Designing a minibinder against replication factor A protein 3

The target is replication factor A protein 3 from the fungal family Mycenaceae, a subunit of the complex that coats single-stranded DNA. Its site is a helical stretch with neighboring strands and loops, offering both hydrophobic and charged side chains.

Target sequence: MGDSLTSIRVNSAILPRFSGQNVRLTCRPIKFMGSYATVTASDGGEIMVTLLPDTHMAPDTYYEVIGSVVNSTTLKMRHCIPMGTNLDMKLVDDTIKLMHDDRFFKEDVLFGRLEHPGTHNQAVPS

Starting binder, a helical design of 93 residues: SVPRLNVGTLITILDNILLISQNQEKHADESVKYLKKIIKLLKKIVKETSKKKIKKLFRKAIKYLNKIYKISSKEVQKVVRKTKRLIAAIIAQ

Computed backbone of the complex, before any changes:
Amino acid sequence: MGDSLTSIRVNSAILPRFSGQNVRLTCRPIKFMGSYATVTASDGGEIMVTLLPDTHMAPDTYYEVIGSVVNSTTLKMRHCIPMGTNLDMKLVDDTIKLMHDDRFFKEDVLFGRLEHPGTHNQAVPS
Amino acid sequence: SVPRLNVGTLITILDNILLISQNQEKHADESVKYLKKIIKLLKKIVKETSKKKIKKLFRKAIKYLNKIYKISSKEVQKVVRKTKRLIAAIIAQ
């Protein structure tokens, strides 16, 4: 089963948080430079992708690139999955941003819960 | 004990939204419309503090998933059913 252990989906703004880690980048290629491609991520940012040998990415196709984050703007490809020609990148980006919303992930249980529960109900006065 | 939104469950729901989005062949524009409404509901849920209101918002998300189901292939319908079950489990907590 293809559980590659990488379930972290990123856009270009989020990618720098995961330096040295494997991520999934939804993107569309815009320029090929031999062993590299420049791609546009779901938020419109440009990322340089170091390609696997013999990689072909069609310019009219969307892809999910699985790779390791080399630096704030560069991803080293490990896998490339075609996503078709008709992908709504705004929907993709909104979904990715929600995956990284601190309110989901600061401590599983923090949908509006106060950090300071009333642990001491006040000193019993008097 | 207070019911909690499980991070793994929320991630799986969001992954399933992406899977539905990328696997619609027919009616893709209509499916994206409903998925965007679901994302809008999830954005409200992350800001909401009331358990009762959170459950109500998830019930609305199920209504849009039902609309997606009706226009989807059998393969996508499996993902929709799984997503509905995850949301139903959250509502039941």

Every structure here, and every gain, loss or tie, is a computed estimate rather than a measurement. Each step makes replacements in the binder and is compared with the parent, the best design so far.

In the starting binder, G8 has no steady contact, I11 rests on target M99, and K43 lies against target L98 and salt-bridges to D94. What does G8E+I11N+K43M do to affinity?

It leaves predicted affinity about unchanged, so the parent stays. E8 finds no partner, N11 only grazes M99, and M43 lies against D94 and L98 without the salt bridge. The tie could hide offsetting effects.

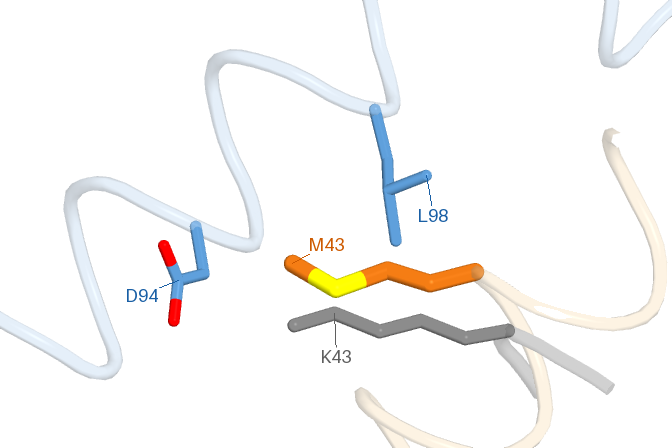
K43M beside target D94 and L98, with the old side chain gray, the new one orange and target residues blue. The close-ups each come from a single predicted structure, whose polar contacts are dashed; a bond that most other predictions lack is treated as absent in the text.

Binder I17 brushes target T95, V32 sits against target D88 and L91, and L35 also meets L91. Is the I17V+V32M+L35V version a better binder than the parent?

No, it is predicted to be far poorer. The pose shifts, V17 loses steady contact, and M32 and V35 scarcely reach L91. Thinner hydrophobic cover on L91 may be responsible, although binder I39 now meets it.

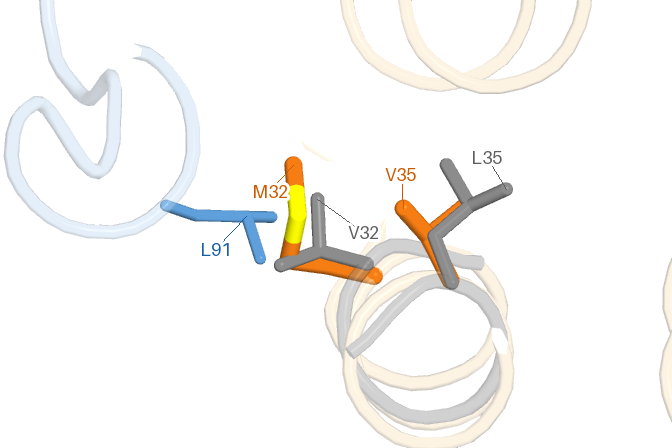
V32M and L35V near target L91, with the old binder laid onto the new pose.

Binder Q22, in the first helix, leans on target M83. Could Q22K weaken the interaction?

Unlikely; it is expected to strengthen it, and this design becomes the parent. K22 still leans on M83, but the pose shifts, bringing binder L10 onto target F105 and binder L42 onto F104. The benefit may come from this reseating, since the lysine itself gains no salt bridge.

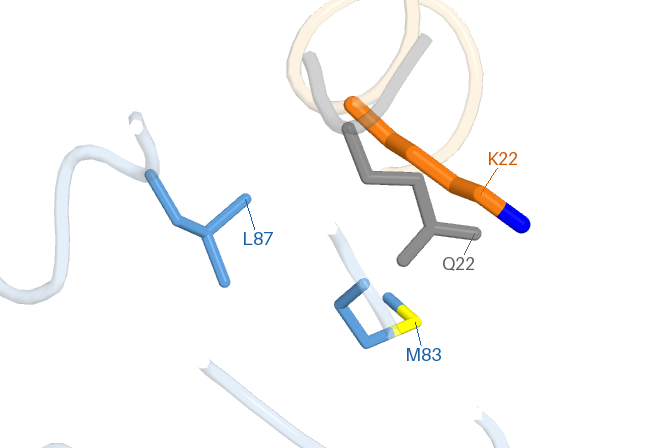
Q22K beside target M83 and L87.

Binder N6 skims target F111, D15 forms a salt bridge with target R9, and K51 brushes target V109, L110 and G112. In the model, does N6Q+D15L+K51L tighten or loosen the complex?

It loosens the modelled complex greatly. The binder takes a different pose, with L15 against target V92 and T95 and no steady contact for Q6 or L51. Losing the charge pair with R9 plausibly removes an anchor, though D15L is not tested alone.

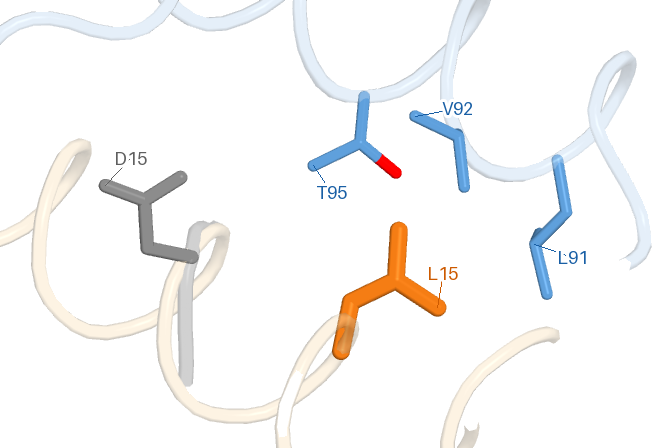
D15L near target L91, V92 and T95, with the old binder laid onto the new pose.

Binder I11 nestles against target M99 and F105 in this parent. Could I11N alone boost binding?

No, it is predicted to reduce binding. N11 hardly reaches M99, and as the pose shifts, binder L10 leaves target F105 and binder L14 leaves F104. A small polar amide seems a poor substitute where this pose places the side chain against hydrophobic neighbors.

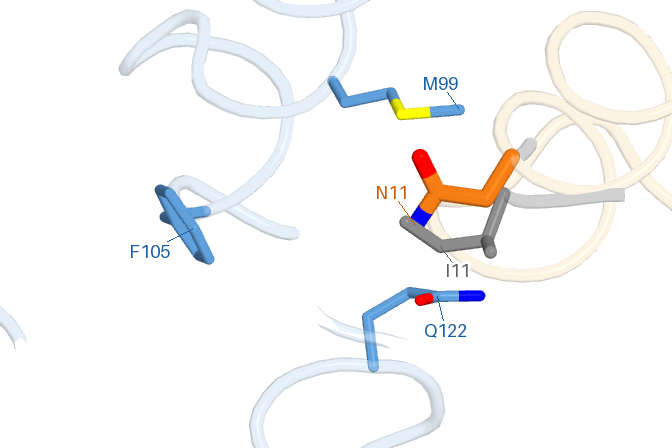
I11N near target M99, F105 and Q122.

Binder G8 and N16 have no steady contacts, while K43 pairs with target D94 but sits near the like-charged target K90. Is binding diminished in the G8E+N16I+K43M variant?

No, predicted binding is enhanced, and this becomes the parent. M43 lies along D94 and L98, E8 grazes target N121, and I16 has no steady partner. The pose shifts, moving binder L10 onto target L98 and M99 and drawing binder I11 away from M99 and F105. Relief of the repulsion from K90 and better hydrophobic packing may help, but no single replacement can take the credit.

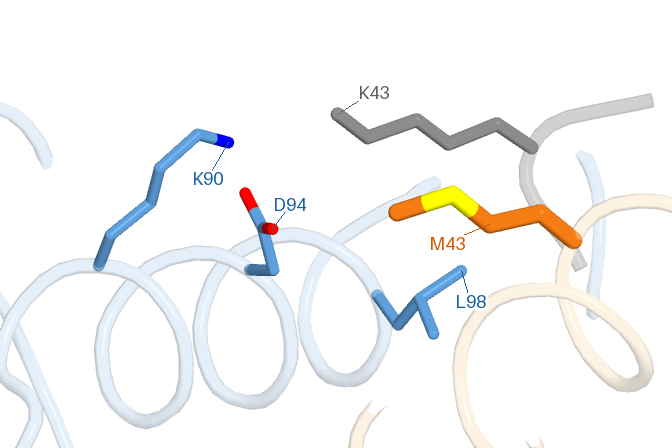
K43M among target K90, D94 and L98.

Binder L35, in the second helix, now only skims target L91. What does L35F do to affinity?

Predicted affinity stays about the same, and the parent is kept. The larger ring reaches L91, but binder K36 stops leaning on that residue, so one contact may simply substitute for another.

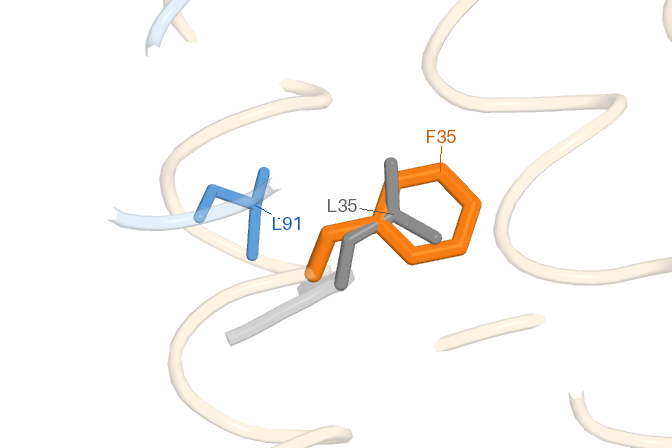
L35F beside target L91.

Binder L10 sits against target L98, M99 and F104. Is the L10K version a better binder?

No, the two are predicted to be on par. K10 keeps those neighbors and adds a hydrogen bond to the backbone of L98. Lysine's long hydrocarbon stem can probably stand in for leucine while its charged tip finds a polar partner.

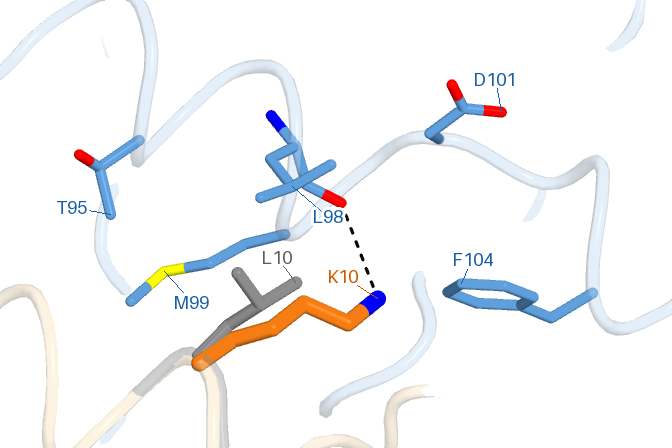
L10K among target L98, M99 and F104.

Binder L14 is surrounded by target R9, V92, T95, I96 and M99. Binder I39 meets target L91 and T95, and K47 brushes target R103. Could L14K+I39V+K47H weaken the interaction?

Yes, the model predicts that it does. K14 gains a salt bridge to target E64 and a hydrogen bond to T26, but gives up V92 and T95 and lies near the positive R9. V39 also loses T95, while H47 hydrogen-bonds to R103. The new polar bonds apparently fail to repay the lost packing.

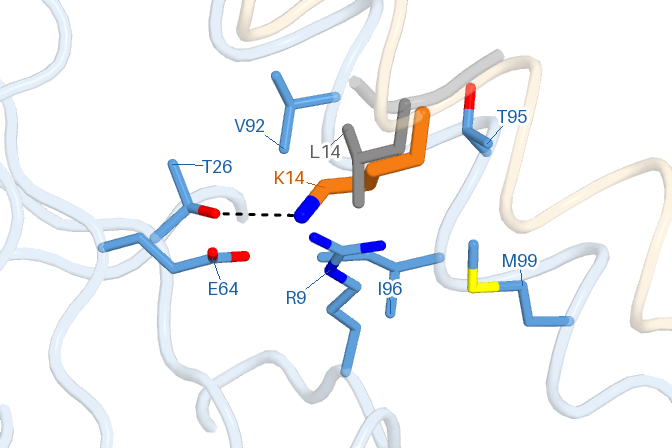
L14K among target R9, T26, E64, V92, T95, I96 and M99.

Binder V7 makes only glancing contact with target M99 and F105. Does V7T tighten or loosen the modelled complex?

Neither; the computed result is about the same. T7 just grazes target F104. Threonine is close to valine in size, and so light a contact probably makes the added hydroxyl unimportant.

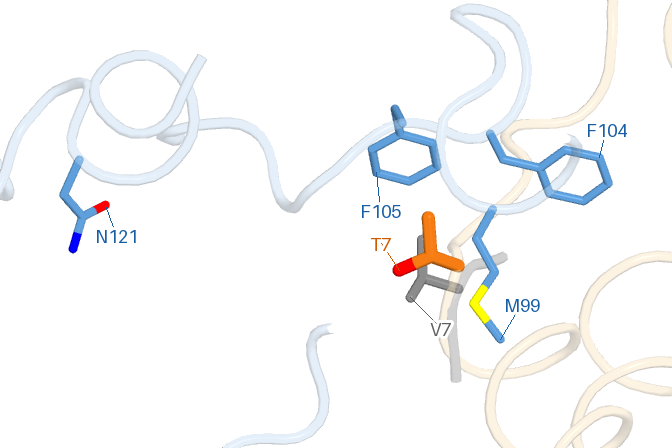
V7T near target M99, F104 and F105.

Binder I11 now only brushes target S7, R9 and M99. Could I11D boost binding?

No, binding is expected to stay level. D11 forms a salt bridge and a backbone hydrogen bond with R9 and rests on M99. Unlike the parent in which I11N was tried alone, this one has little packing to lose here, and the cost of stripping water from the charges may offset the new bonds.

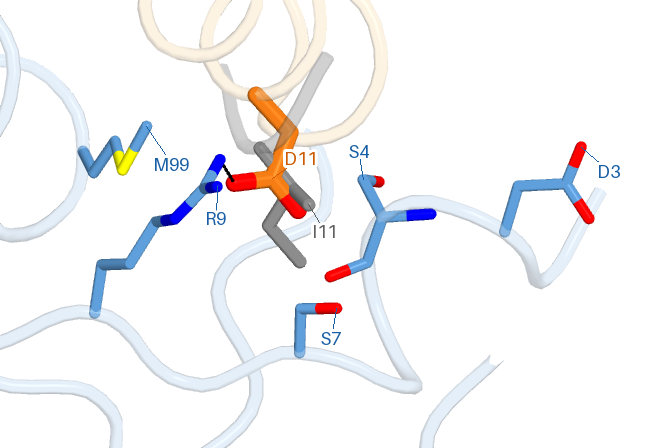
I11D near target S7, R9 and M99.

Binder V46 rests against target R103 and F104. Is binding diminished in the V46Y variant?

No, predicted binding is essentially undiminished, though no better. Y46 keeps both contacts and adds a hydrogen bond to R103. There appears to be room for a ring, but a bond to a flexible arginine may be worth little.

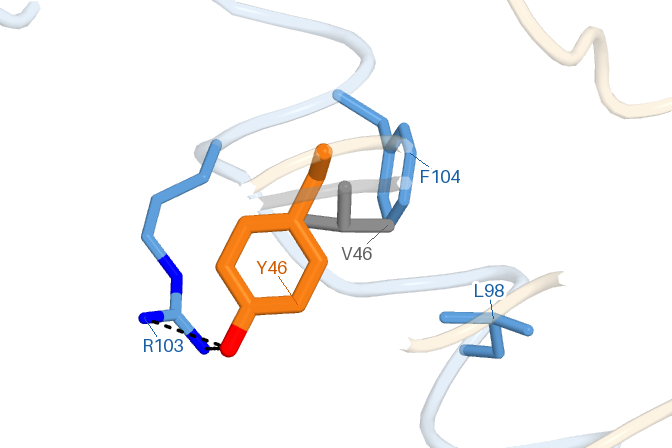
V46Y beside target L98, R103 and F104.

Binder L18 lies on target M83 and L87. Binder S21 also meets L87 and hydrogen-bonds to the target backbone at M83 and N86, while L35 skims target L91. What does L18W+S21F+L35W do to affinity?

It lowers predicted affinity sharply. W18 reaches across to hydrogen-bond with target T26 and E64, W35 covers L91 and T95, and F21 lies on M83, N86 and L87 without serine's hydrogen bonds. The pose shifts, and binder L14 loses target R9, V92 and I96. Together, the bulky rings seem to push the first helix out of its seat.

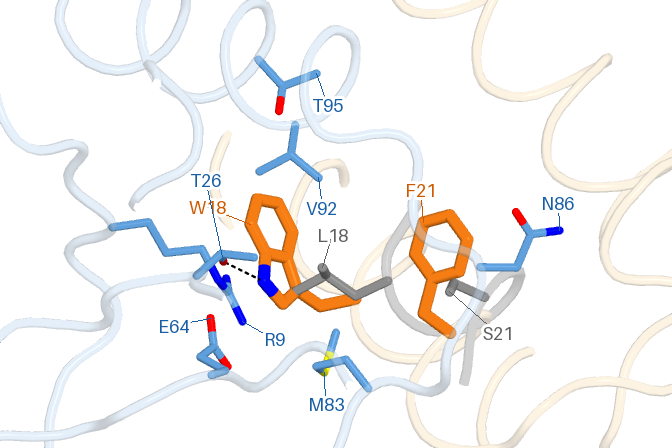
L18W and S21F near target R9, T26, E64, M83 and N86.

Binder M43 lies along target D94 and L98. Is the M43N version a better binder?

No, they are predicted to be about equal. The shorter N43 keeps L98 and lets go of D94. Methionine itself thus seems inessential, and its earlier arrival may have mattered more for removing a lysine, if it mattered at all.

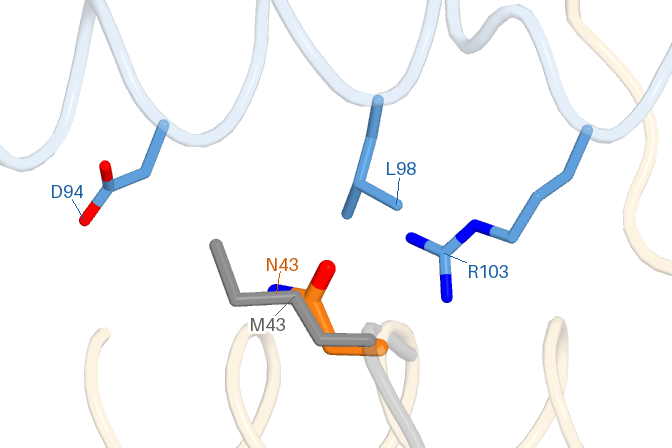
M43N near target D94, L98 and R103.

Binder L5 touches target F104, L18 lies on target M83 and L87, and T49 has no steady contact. Could L5F+L18D+T49V weaken the interaction?

Yes, it is expected to. F5 keeps F104 and makes backbone hydrogen bonds with target R103 and F105, and V49 stays free. D18 retains M83 but loses L87 and sits near the negative target E64. That repulsion and lost packing are the likeliest causes.

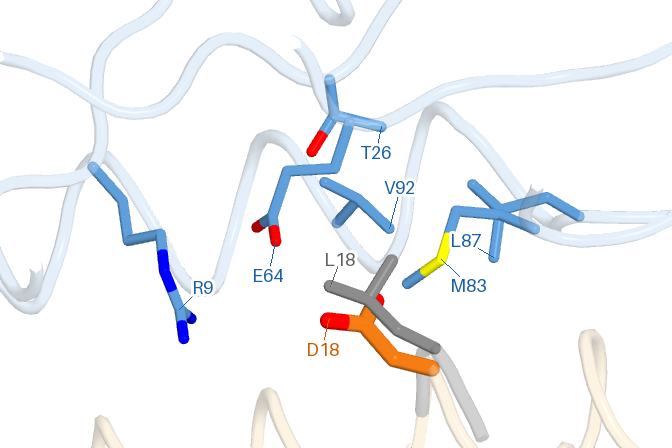
L18D near target E64, M83 and L87.

Binder L10 contacts target L98, M99 and F104, D15 pairs with target R9, and I39 meets target L91 and T95. Does L10W+D15A+I39R tighten or loosen the modelled complex?

It loosens the modelled complex considerably. W10 misses F104, A15 has no steady contact, and R39 trades T95 for a salt bridge to target D94. This is another large drop involving the loss of D15, which suggests its bond to R9 matters, though the other replacements may share the blame.

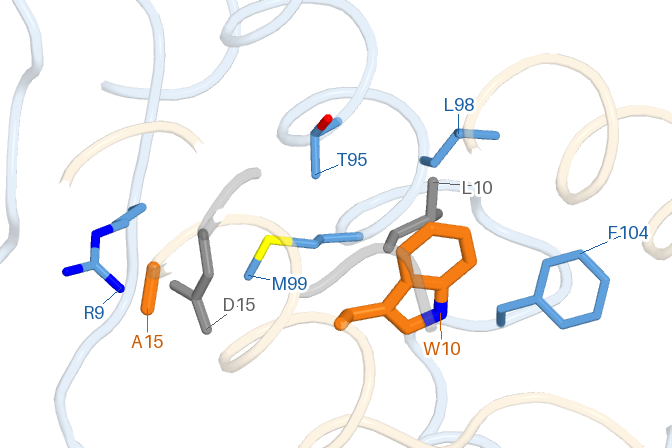
L10W and D15A near target R9, L98, M99 and F104.

With binder I39 still against target L91 and T95 in the parent, could I39K boost binding?

No, predicted binding holds level. K39 keeps L91 and swaps T95 for a salt bridge to target D94, which binder M43 no longer touches. The trade looks even, and it suggests that positive charge here does not by itself explain the previous drop.

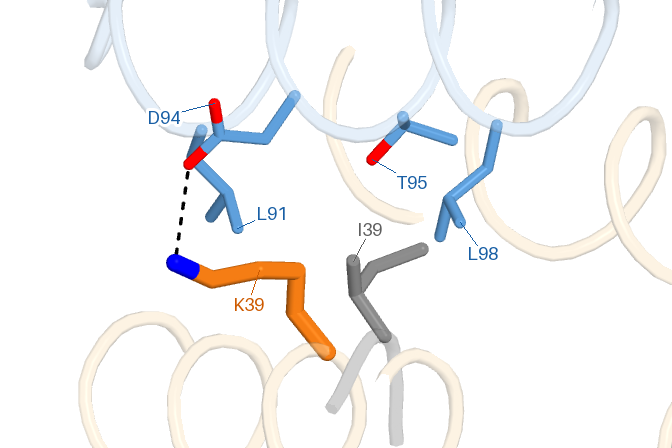
I39K among target L91, D94, T95 and L98.

Binder A28, in the second helix, has no steady target contact. Is binding diminished in the A28Q variant?

No, predicted binding is about the same, so the parent stays. Q28 touches target N86 and hydrogen-bonds to its backbone, and binder R4 gains a salt bridge with target E107. These bonds may be too peripheral to beat the ones water would supply.

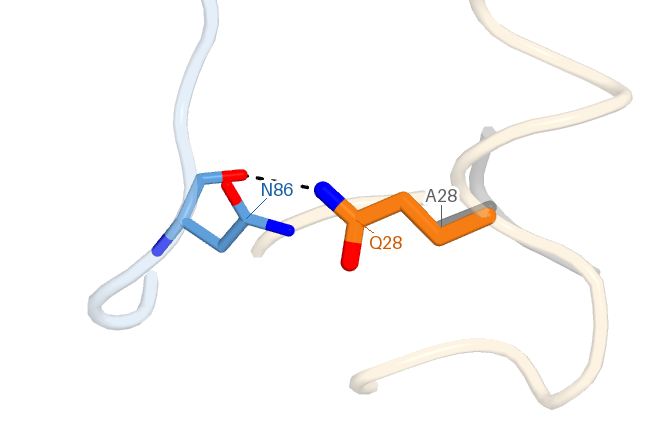
A28Q beside target N86.

The best design overall carries Q22K together with G8E+N16I+K43M. It is predicted to bind far better than the starting binder, and its interface is modelled with confidence.

Final sequence: SVPRLNVETLITILDIILLISKNQEKHADESVKYLKKIIKLLMKIVKETSKKKIKKLFRKAIKYLNKIYKISSKEVQKVVRKTKRLIAAIIAQ

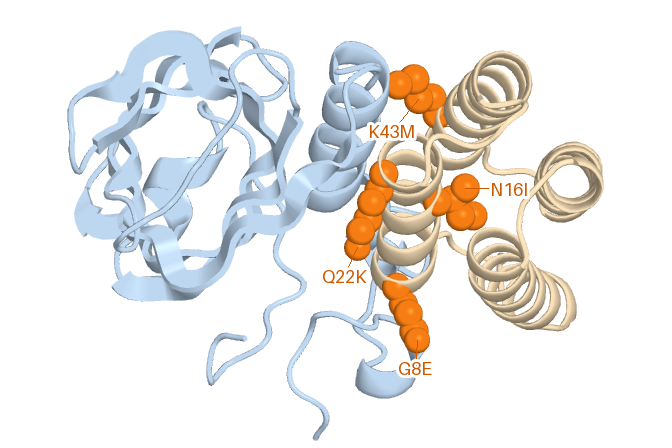
The whole final complex, with the target pale blue, the binder pale orange and the side chains that differ from the start as orange spheres.

What does this target want from a binder? The predictions favor a hydrophobic strip along the target helix from L91 to M99, extending to F104. On the binder's first helix, that means leucine at 14 against target V92, T95, I96 and M99, and leucine at 18 on M83 and L87. Position 10 suits leucine or the long stem of lysine, covering target L98, M99 and F104. Polar partners appear to hold this helix in place: binder D15 pairs with target R9, and the small S21 bonds to the target backbone. Lysine at 22 is the only replacement predicted to help on its own.

The second helix is more forgiving. Binder K36 pairs with target D88, position 39 accepts isoleucine or lysine against L91, position 43 accepts neutral methionine or asparagine by L98, and position 46 accepts valine or tyrosine by R103 and F104.

The predictions disfavor removing D15, putting charges at 14 or 18, crowding 18 and 21 with rings, and thinning the cover on target L91, although each of these warnings comes from combined replacements. Extra hydrogen bonds and salt bridges bring no clear predicted gain on their own, so the existing packing is best preserved before more are added.